Computed Affinity Maturation of a Nanobody Against a Serum Response Factor Homolog

Target, serum response factor homolog from the Meloidogyne incognita group (possibly one domain of it): GAGSSNCILLPNGKKTKGRVKIKMEYIGNKLRRYTTFSKRKTGIMKKANELSTLTGTQVLLLVASETGHVYAFATSKLKPMILSEPGKQLIQNCLNATEVFPLFPF
Starting nanobody: QVQLQESGGGLVQAGGSLRLSCAASAAISNILVVGWYRQAPGKERAAAAAAFGNGLTYAADSVKGRFTISRDNAKNTVYLQMNSLKPEDTAVYYCAAFFLTEDPGWYWGQGTQVTVSS

Predicted structure:
């Protein structure tokens, strides 16, 4: 981990871990924002799968993109919550989404 | 084999209040999400309000600020408090709950009529 918002410029060397403070702000550049979204979404989906696999816990994760596309990860016991009419309706109402949810296999 | 039974419906004047009950045959601590759905005459059944296990809630714009969901684990019952009722709230109200058990699934009650007169 790194603890500051810096790009610490080292001559091909690195700070051994620097204390880089993570700068959490909206990314203005659209291409960079999309690339970050894609990488971070993939990472959090992987972590959700790891959590459920390693601990046997039930996990539901929904990610709505700025274009309205909804990505979902759901463990087997939680799939019926989002695939049945009452759950689909609640999710659509909360997210105001009209797209079919992608569902990752487990 | 979970069964849900609504009660507390009836006729009420506009501006009045009602509290609906949804009694469950299984422990409501297993409910991950509970919702109240309503079907007005000539309309499709639609979600009015819902609550998740951690207290996160949803309410349709038409009932926001007026409807509140609560639980009583000792009585194994979920409630819908409806305040400032309007004629357009007239509908059959159904509770539906997702039980996260060894056989997870959604269960519905049979419905209770709410009629709000002007």

All structures and changes in binding reported here are predicted, not measured.

1. The first mutant carried two substitutions, asparagine 30 to serine in CDR1 and proline 104 to glycine in CDR3 (numbering is sequential along each chain). It was compared with the running best design, called the template, which at this point was the starting nanobody. Asn30 had no steady contact with the target, while Pro104 rested against the target's Lys77, a loop residue. The mutant was predicted to impair binding, so the template was kept. Ser30 still had no steady contact, and Gly104 made only slight contact with Lys77 and Pro80. Glycine has no side chain, which probably accounts for the thinner contact, although the pair was tested together.

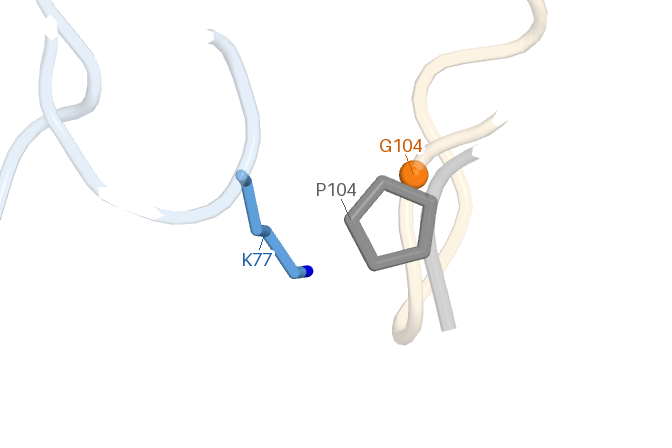
Proline 104 to glycine beside the target's Lys77, with the old side chain in gray, the new one in orange and the target in blue. Throughout, dashed lines are the polar contacts of just the one model drawn; some don't hold up in repeat predictions, and the text doesn't count them.

2. The second mutant combined tyrosine 58 to glutamine in CDR2 with glutamic acid 102 to glutamine in CDR3. In the template, Tyr58 lay against Leu90, Asn93 and Cys94 on a target helix, and Glu102 touched Lys77 only lightly. The mutant was a far poorer predicted binder, and the template stayed unchanged. The model gave no reliable placement for it, so no new contacts can be described. Glutamine lacks tyrosine's aromatic ring and glutamic acid's negative charge; either loss may have contributed, and the test does not separate them.

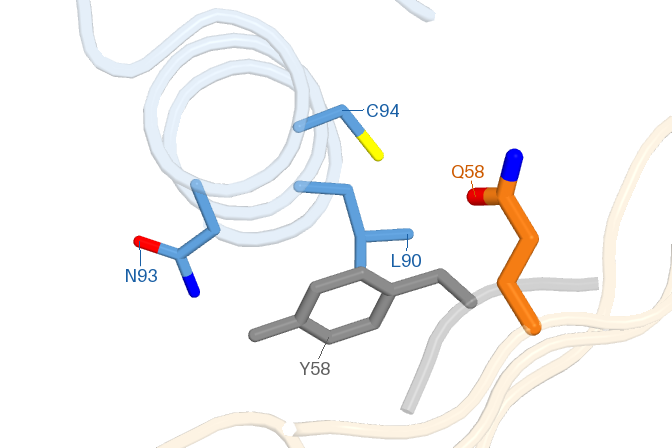
Tyrosine 58 to glutamine, laid onto the earlier pose, near the target's Leu90, Asn93 and Cys94.

3. Next came a single substitution in CDR3, phenylalanine 98 to threonine. Phe98 packed against the target's Pro80 and Met81, both in a helix. By the score the mutant was far inferior, and the template was retained. Its position on the target could not be modelled with confidence. Threonine is smaller and more polar than phenylalanine, so it was probably a weak substitute beside two largely nonpolar residues.

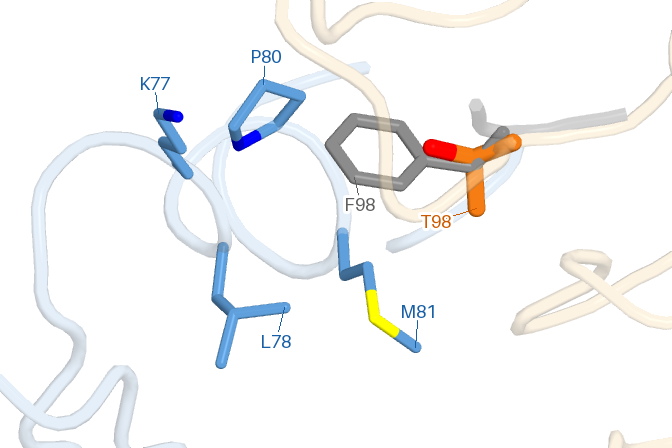
Phenylalanine 98 to threonine near the target's Lys77, Leu78, Pro80 and Met81.

4. The fourth mutant changed leucine 32 to aspartic acid in CDR1. Leu32 made a hydrophobic contact with the target's Met81. The substitution was predicted to impair binding severely, and the template did not change. Again the model offered no trustworthy pose. The likely reason is polarity: aspartic acid puts a negative charge where a nonpolar side chain had faced the nonpolar side chain of methionine.

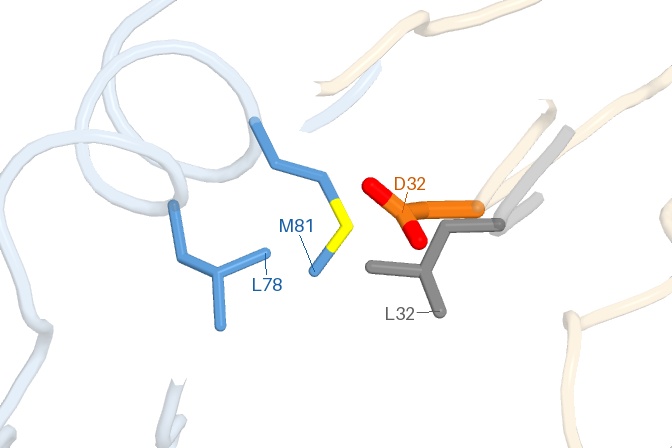
Leucine 32 to aspartic acid, laid onto the earlier pose, near the target's Leu78 and Met81.

5. Two CDR3 substitutions were then made together, threonine 101 to glutamine and tryptophan 106 to tyrosine. Thr101 only brushed Lys77. Trp106 did much more: it packed against Met81, Pro86 and Gly87, and its side chain formed a hydrogen bond to the backbone of Met81. The modelled interaction became far weaker, so the template was kept. No dependable arrangement emerged for the mutant. Tyrosine is aromatic but smaller than tryptophan, and it may not have covered the same surface; the change at position 101 could also have played a part.

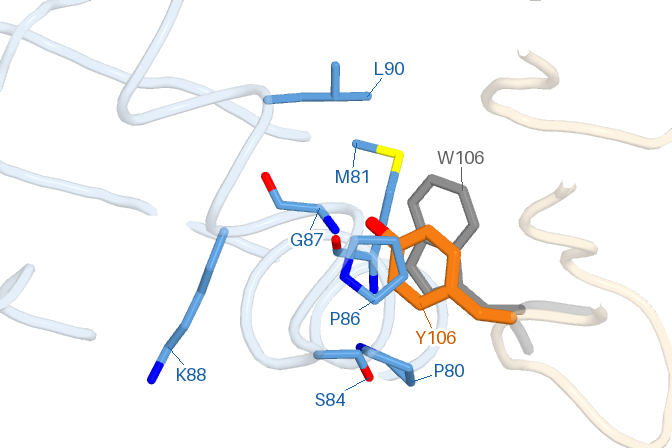
Tryptophan 106 to tyrosine, laid onto the earlier pose, near the target's Pro80, Met81, Ser84, Pro86, Gly87, Lys88 and Leu90.

6. Position 98 was tested again, this time with phenylalanine 98 to glycine. The template's Phe98 still packed against Pro80 and Met81. This mutant, too, was expected to have greatly reduced affinity, and it was not carried forward. Its binding pose remained unresolved. Glycine removes the side chain altogether, so the hydrophobic contact with Pro80 and Met81 was presumably lost.

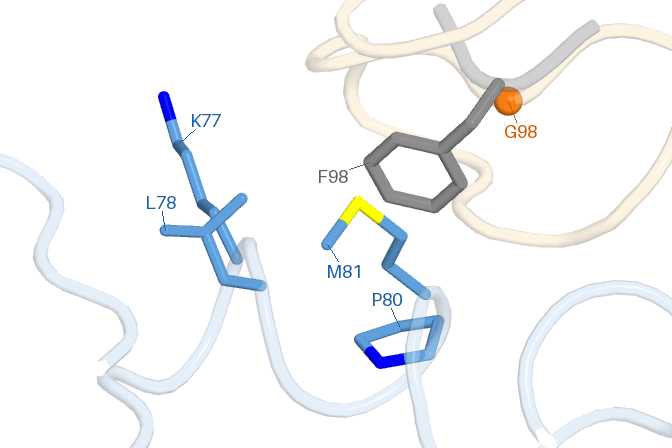
Phenylalanine 98 to glycine, laid onto the earlier pose, near the target's Lys77, Leu78, Pro80 and Met81.

7. The seventh mutant joined alanine 50 to isoleucine in CDR2 with threonine 101 to tyrosine in CDR3. Ala50 packed against the target's Leu90, and Thr101 touched Lys77 lightly. The pair made a much poorer predicted binder, leaving the template as it was. With no firm pose to inspect, the contacts do not explain the result. Isoleucine is hydrophobic, as alanine is, so polarity at position 50 gives no obvious reason, and neither substitution can be singled out.

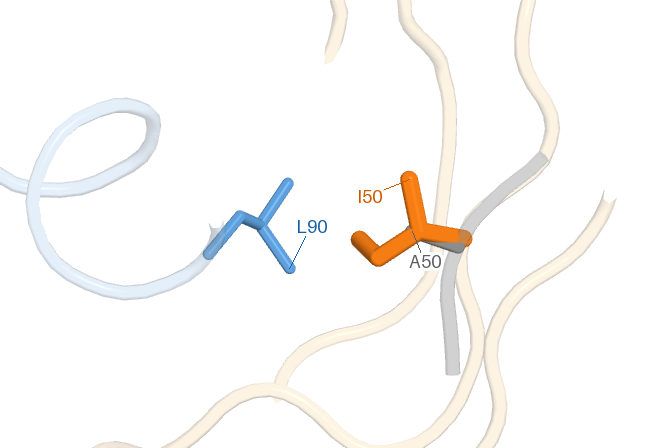
Alanine 50 to isoleucine, laid onto the earlier pose, near the target's Leu90.

8. A larger aromatic residue was placed at position 98 through phenylalanine 98 to tryptophan. As before, the residue being replaced packed against Pro80 and Met81. The mutant was far inferior by the score, and the template stood. The model could not place it convincingly. Since tryptophan is both aromatic and hydrophobic, those properties alone seem not to be enough here; its greater size may fit poorly.

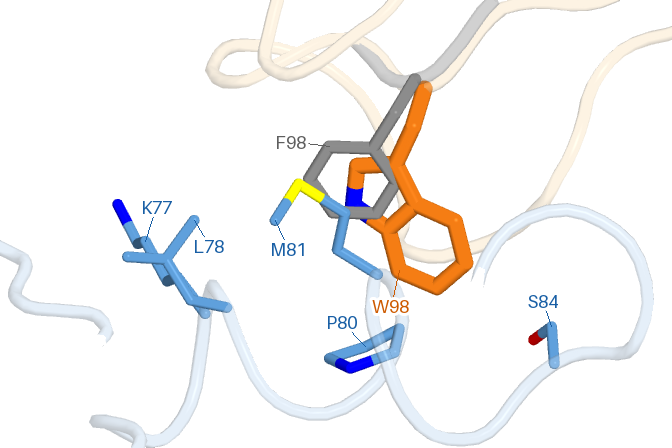
Phenylalanine 98 to tryptophan, laid onto the earlier pose, near the target's Lys77, Leu78, Pro80, Met81 and Ser84.

9. This mutant paired asparagine 30 to serine in CDR1 with threonine 57 to isoleucine in CDR2. Neither original residue had a steady contact with the target. Binding was predicted to improve, and the mutant became the new template, so both substitutions were carried forward. Ser30 remained without steady contact, whereas Ile57 lightly touched Leu90, Cys94, Phe101 and Leu103. Nearby, Leu56 and Ala59 now packed against Phe101, and Tyr58 reached Ala97; a backbone hydrogen bond from Arg45 to Gln89 disappeared. Isoleucine is more hydrophobic than threonine, which may suit these mostly nonpolar neighbors, but the two substitutions were not tested apart.

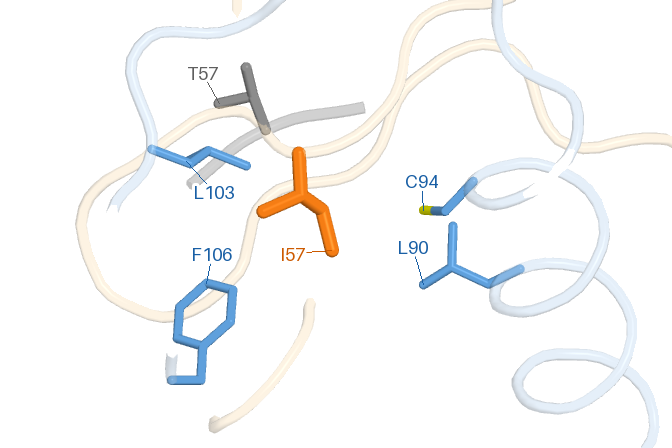
Threonine 57 to isoleucine, with the old binder laid onto the new pose, near the target's Leu90, Cys94, Leu103 and Phe106.

10. On the new template, tyrosine 58 to histidine in CDR2 was combined with phenylalanine 98 to leucine in CDR3. Tyr58 now packed against Leu90, Asn93, Cys94 and Ala97, while Phe98 kept its contacts with Pro80 and Met81. The mutant was predicted to bind far more weakly and was set aside. It had no well-defined modelled pose. Both new side chains are smaller than the ones they replaced, so contact was probably lost, but the shares of the two substitutions are unknown.

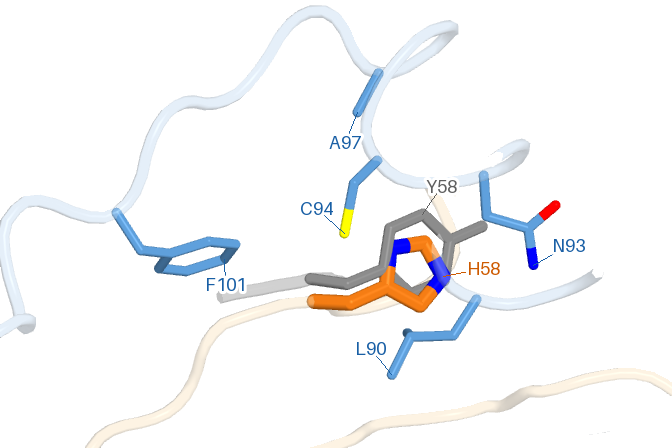
Tyrosine 58 to histidine near the target's Leu90, Asn93, Cys94, Ala97 and Phe101.

11. A single CDR2 substitution followed, leucine 56 to isoleucine. Leu56 packed against the target's Phe101, a loop residue. Predicted binding was essentially unchanged, and the template was kept. Ile56 packed against Phe101 as well. Leucine and isoleucine are both hydrophobic and alike in size, which probably explains the even result.

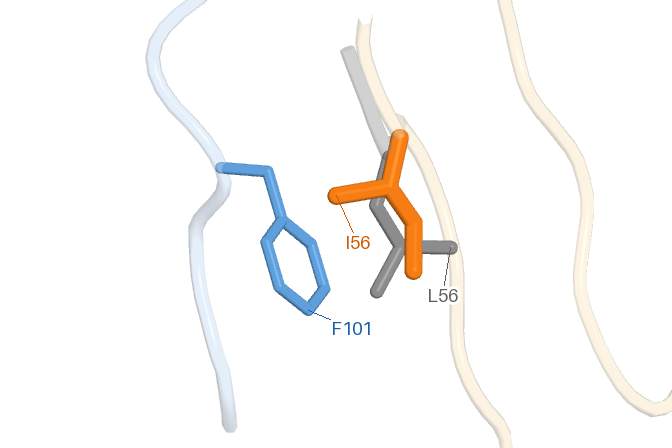
Leucine 56 to isoleucine beside the target's Phe101.

12. In CDR3, leucine 100 was changed to tyrosine. Leu100 packed against the target's Lys77 and Leu78. The score put the mutant level with the template, which therefore stayed in place. Tyr100 preserved both contacts and added one with the target's Gln58. The larger aromatic side chain seems to have been tolerated, but the extra contact brought no predicted gain.

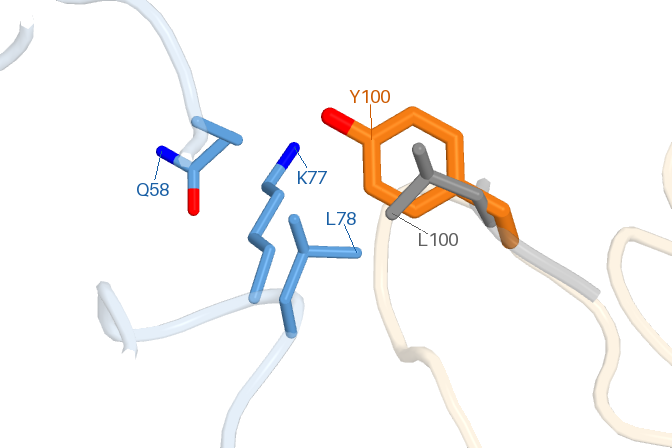
Leucine 100 to tyrosine near the target's Gln58, Lys77 and Leu78.

13. The next mutant carried tyrosine 58 to arginine in CDR2 and proline 104 to serine in CDR3. Tyr58 packed against Leu90, Asn93, Cys94 and Ala97, and Pro104 against Lys77. The modelled interaction was far weaker, and neither substitution was adopted. Arg58 packed only against Cys94, though its side chain gained a hydrogen bond to the backbone of Phe101; Ser104 still packed against Lys77. Elsewhere, Lys64 formed a salt bridge with Glu99, Phe52 packed against Leu90 and Arg45 regained its backbone hydrogen bond to Gln89. In exchange, Ala59 lost Phe101, Leu100 lost Leu78 and Glu102 lost its salt bridge with Lys77. The reduced packing at position 58 may have outweighed the new polar contacts, but the paired design leaves this uncertain.

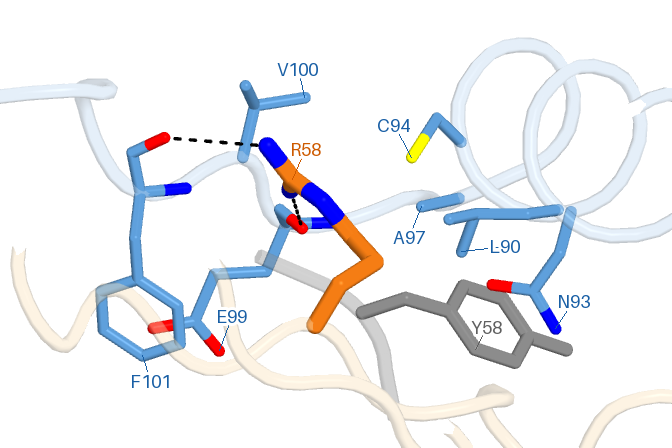
Tyrosine 58 to arginine near the target's Leu90, Asn93, Cys94, Ala97, Glu99, Val100 and Phe101.

14. Two neighboring CDR2 residues were replaced together, leucine 56 to tyrosine and tyrosine 58 to leucine. Leu56 packed against Phe101, and Tyr58 against Leu90, Asn93, Cys94 and Ala97. The mutant was a poorer predicted binder, and the template remained. Tyr56 contacted Phe101 and Pro102, while Leu58 contacted only Cys94 and Phe101. Arg45 regained its backbone hydrogen bond to Gln89, but Ala59 no longer packed against Phe101. An aromatic ring at position 56 apparently did not make up for the one removed from position 58, though the joint test cannot assign the loss to either.

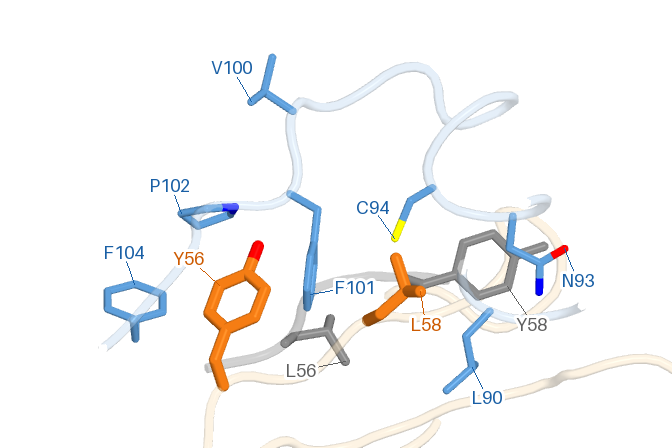
Leucine 56 to tyrosine and tyrosine 58 to leucine near the target's Leu90, Asn93, Cys94, Val100, Phe101, Pro102 and Phe104.

15. Leucine 56 was then changed alone, to aspartic acid. In the template it packed against Phe101. Affinity was expected to fall sharply, and the template was left unaltered. The model did not yield a pose that could be relied on. A negatively charged side chain is a poor replacement for a hydrophobic one beside phenylalanine, which is the likely reason.

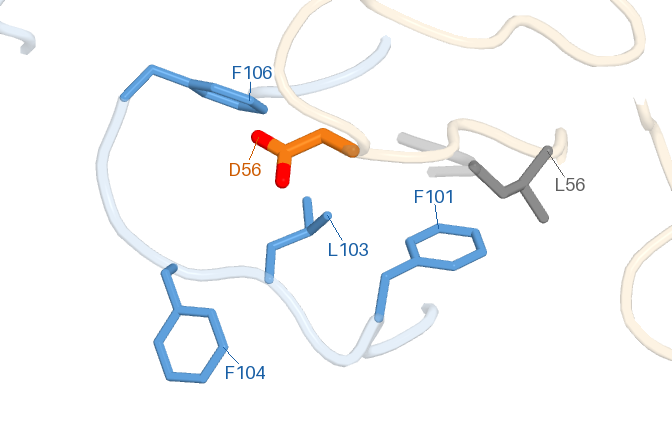
Leucine 56 to aspartic acid, laid onto the earlier pose, near the target's Phe101, Leu103, Phe104 and Phe106.

16. This mutant combined phenylalanine 52 to methionine in CDR2 with proline 104 to aspartic acid in CDR3. Phe52 packed against the target's Phe106, and Pro104 against Lys77. The pair was predicted to impair binding, and the template was kept. Met52 had no steady contact. Asp104 packed against Lys77 and formed a salt bridge with it, while Thr101 gained a backbone hydrogen bond to the same lysine. However, Glu102 lost its own salt bridge with Lys77. The new charge pairing thus seems to have replaced an old one rather than added to it, and the lost contact at position 52 may also have counted.

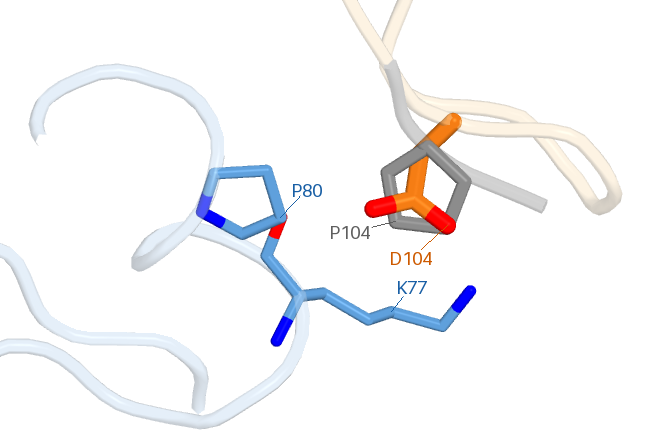
Proline 104 to aspartic acid near the target's Lys77 and Pro80.

17. Two more CDR2 substitutions were paired, alanine 50 to tryptophan and glycine 55 to lysine. Ala50 packed against Leu90, and Gly55 had no steady contact. The mutant was superior by the score and became the new template, carrying both substitutions forward. Trp50 packed against Pro86 and Leu90 and formed a hydrogen bond to Asn93; Lys55 packed against Pro105. Val33 also reached Leu90, Lys64 formed a salt bridge with Glu99, and Trp106 gained a hydrogen bond to Ser84. Against this, Tyr37 lost its packing and hydrogen bond at Pro86, and Ala47 lost a backbone hydrogen bond to Gln89. The larger side chains probably helped by offering more contact surface, but their separate effects are unknown.

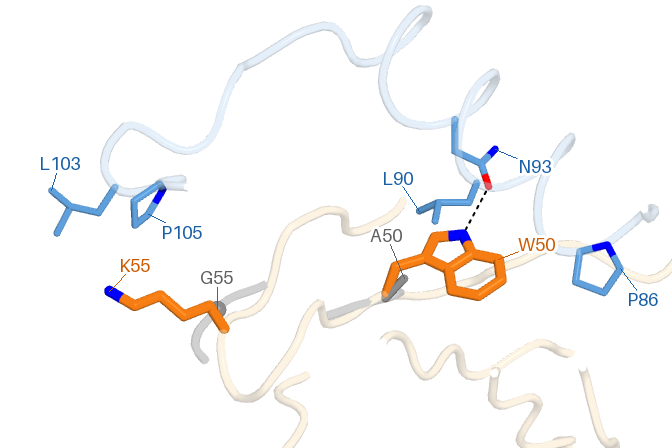
Alanine 50 to tryptophan and glycine 55 to lysine near the target's Pro86, Leu90, Asn93, Leu103 and Pro105.

18. On this template, isoleucine 57 to valine in CDR2 was joined with phenylalanine 98 to valine in CDR3. Ile57 lightly touched Leu90, Cys94 and Phe101, and Phe98 packed against Pro80 and Met81. The mutant was a far poorer predicted binder, so the template was retained. No credible placement was obtained. Valine is hydrophobic but much smaller than phenylalanine, so contact at position 98 was probably reduced; any effect of the milder change at position 57 is hidden by the pairing.

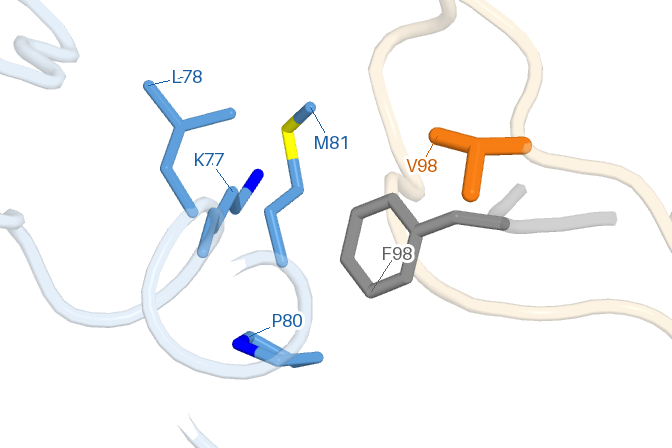
Phenylalanine 98 to valine near the target's Lys77, Leu78, Pro80 and Met81.

19. A single substitution changed alanine 59 to arginine in CDR2. Ala59 made only slight contact with the target's Phe101. The mutant was predicted to improve binding, and it replaced the template. Arg59 formed a salt bridge with Glu99, a loop residue, and Tyr58 packed against Cys94. Lys64 gave up its salt bridge with that same glutamic acid. Opposite charges make arginine a sensible partner for Glu99, but because one salt bridge replaced another, the contacts explain the gain only in part.

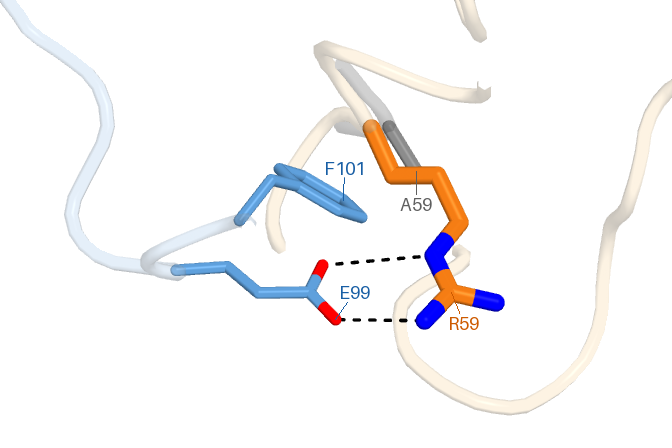
Alanine 59 to arginine near the target's Glu99 and Phe101.

The last mutant was the best design overall. It differs from the starting nanobody by serine 30, tryptophan 50, lysine 55, isoleucine 57 and arginine 59, and it is predicted to bind far better, with a confidently modelled interface.

Final nanobody: QVQLQESGGGLVQAGGSLRLSCAASAAISSILVVGWYRQAPGKERAAAAWAFGNKLIYRADSVKGRFTISRDNAKNTVYLQMNSLKPEDTAVYYCAAFFLTEDPGWYWGQGTQVTVSS

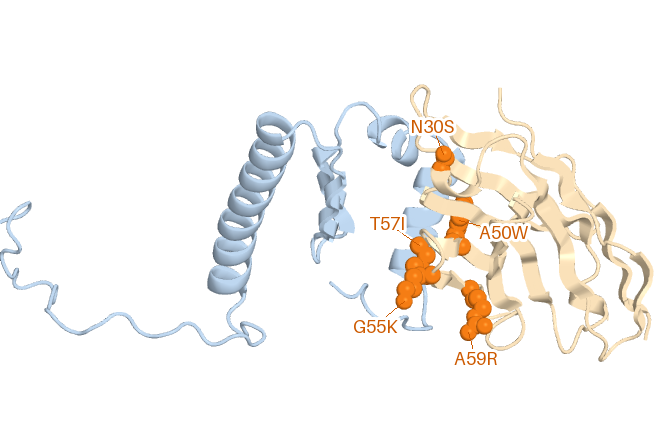
The whole final complex, with the target in pale blue, the binder in pale orange and the side chains that differ from the start as orange spheres.

What this target wants from a binder

The predictions favor a hydrophobic core set against the target's helices. Phe98, facing Pro80 and Met81, is the clearest case: threonine, glycine and tryptophan each did far worse alone, and leucine and valine did so in pairs. Phenylalanine is best kept there. Leu32, also against Met81, should stay nonpolar, since aspartic acid was strongly unfavorable. Trp106 touches Met81, Pro86 and Gly87 and is worth keeping, although its one replacement was tested alongside another change.

In CDR2, position 58 favors tyrosine against Asn93, Cys94 and Ala97. Glutamine, histidine, arginine and leucine all accompanied losses, but always with a second substitution, so this lesson is less certain. Position 56 calls for a hydrophobic side chain against Phe101: leucine and isoleucine were equivalent, and aspartic acid should be avoided. Tryptophan 50 and lysine 55 are favored as a pair, as is isoleucine 57 together with serine 30, which itself touches nothing steadily. Isoleucine at position 50 fared badly only beside a change at position 101, so it remains unsettled.

Charge is best placed at the edges. Arginine 59 suits Glu99, and Glu102 suits Lys77. Position 100 accepts leucine or tyrosine against Lys77 and Leu78. Proline 104 is the safest choice beside Lys77, since glycine, serine and aspartic acid all appeared in weaker predicted binders, though never alone. Above all, the predictions advise against putting a negative charge into the hydrophobic contacts, and against assuming that an added contact or salt bridge will strengthen binding when another may be lost in exchange.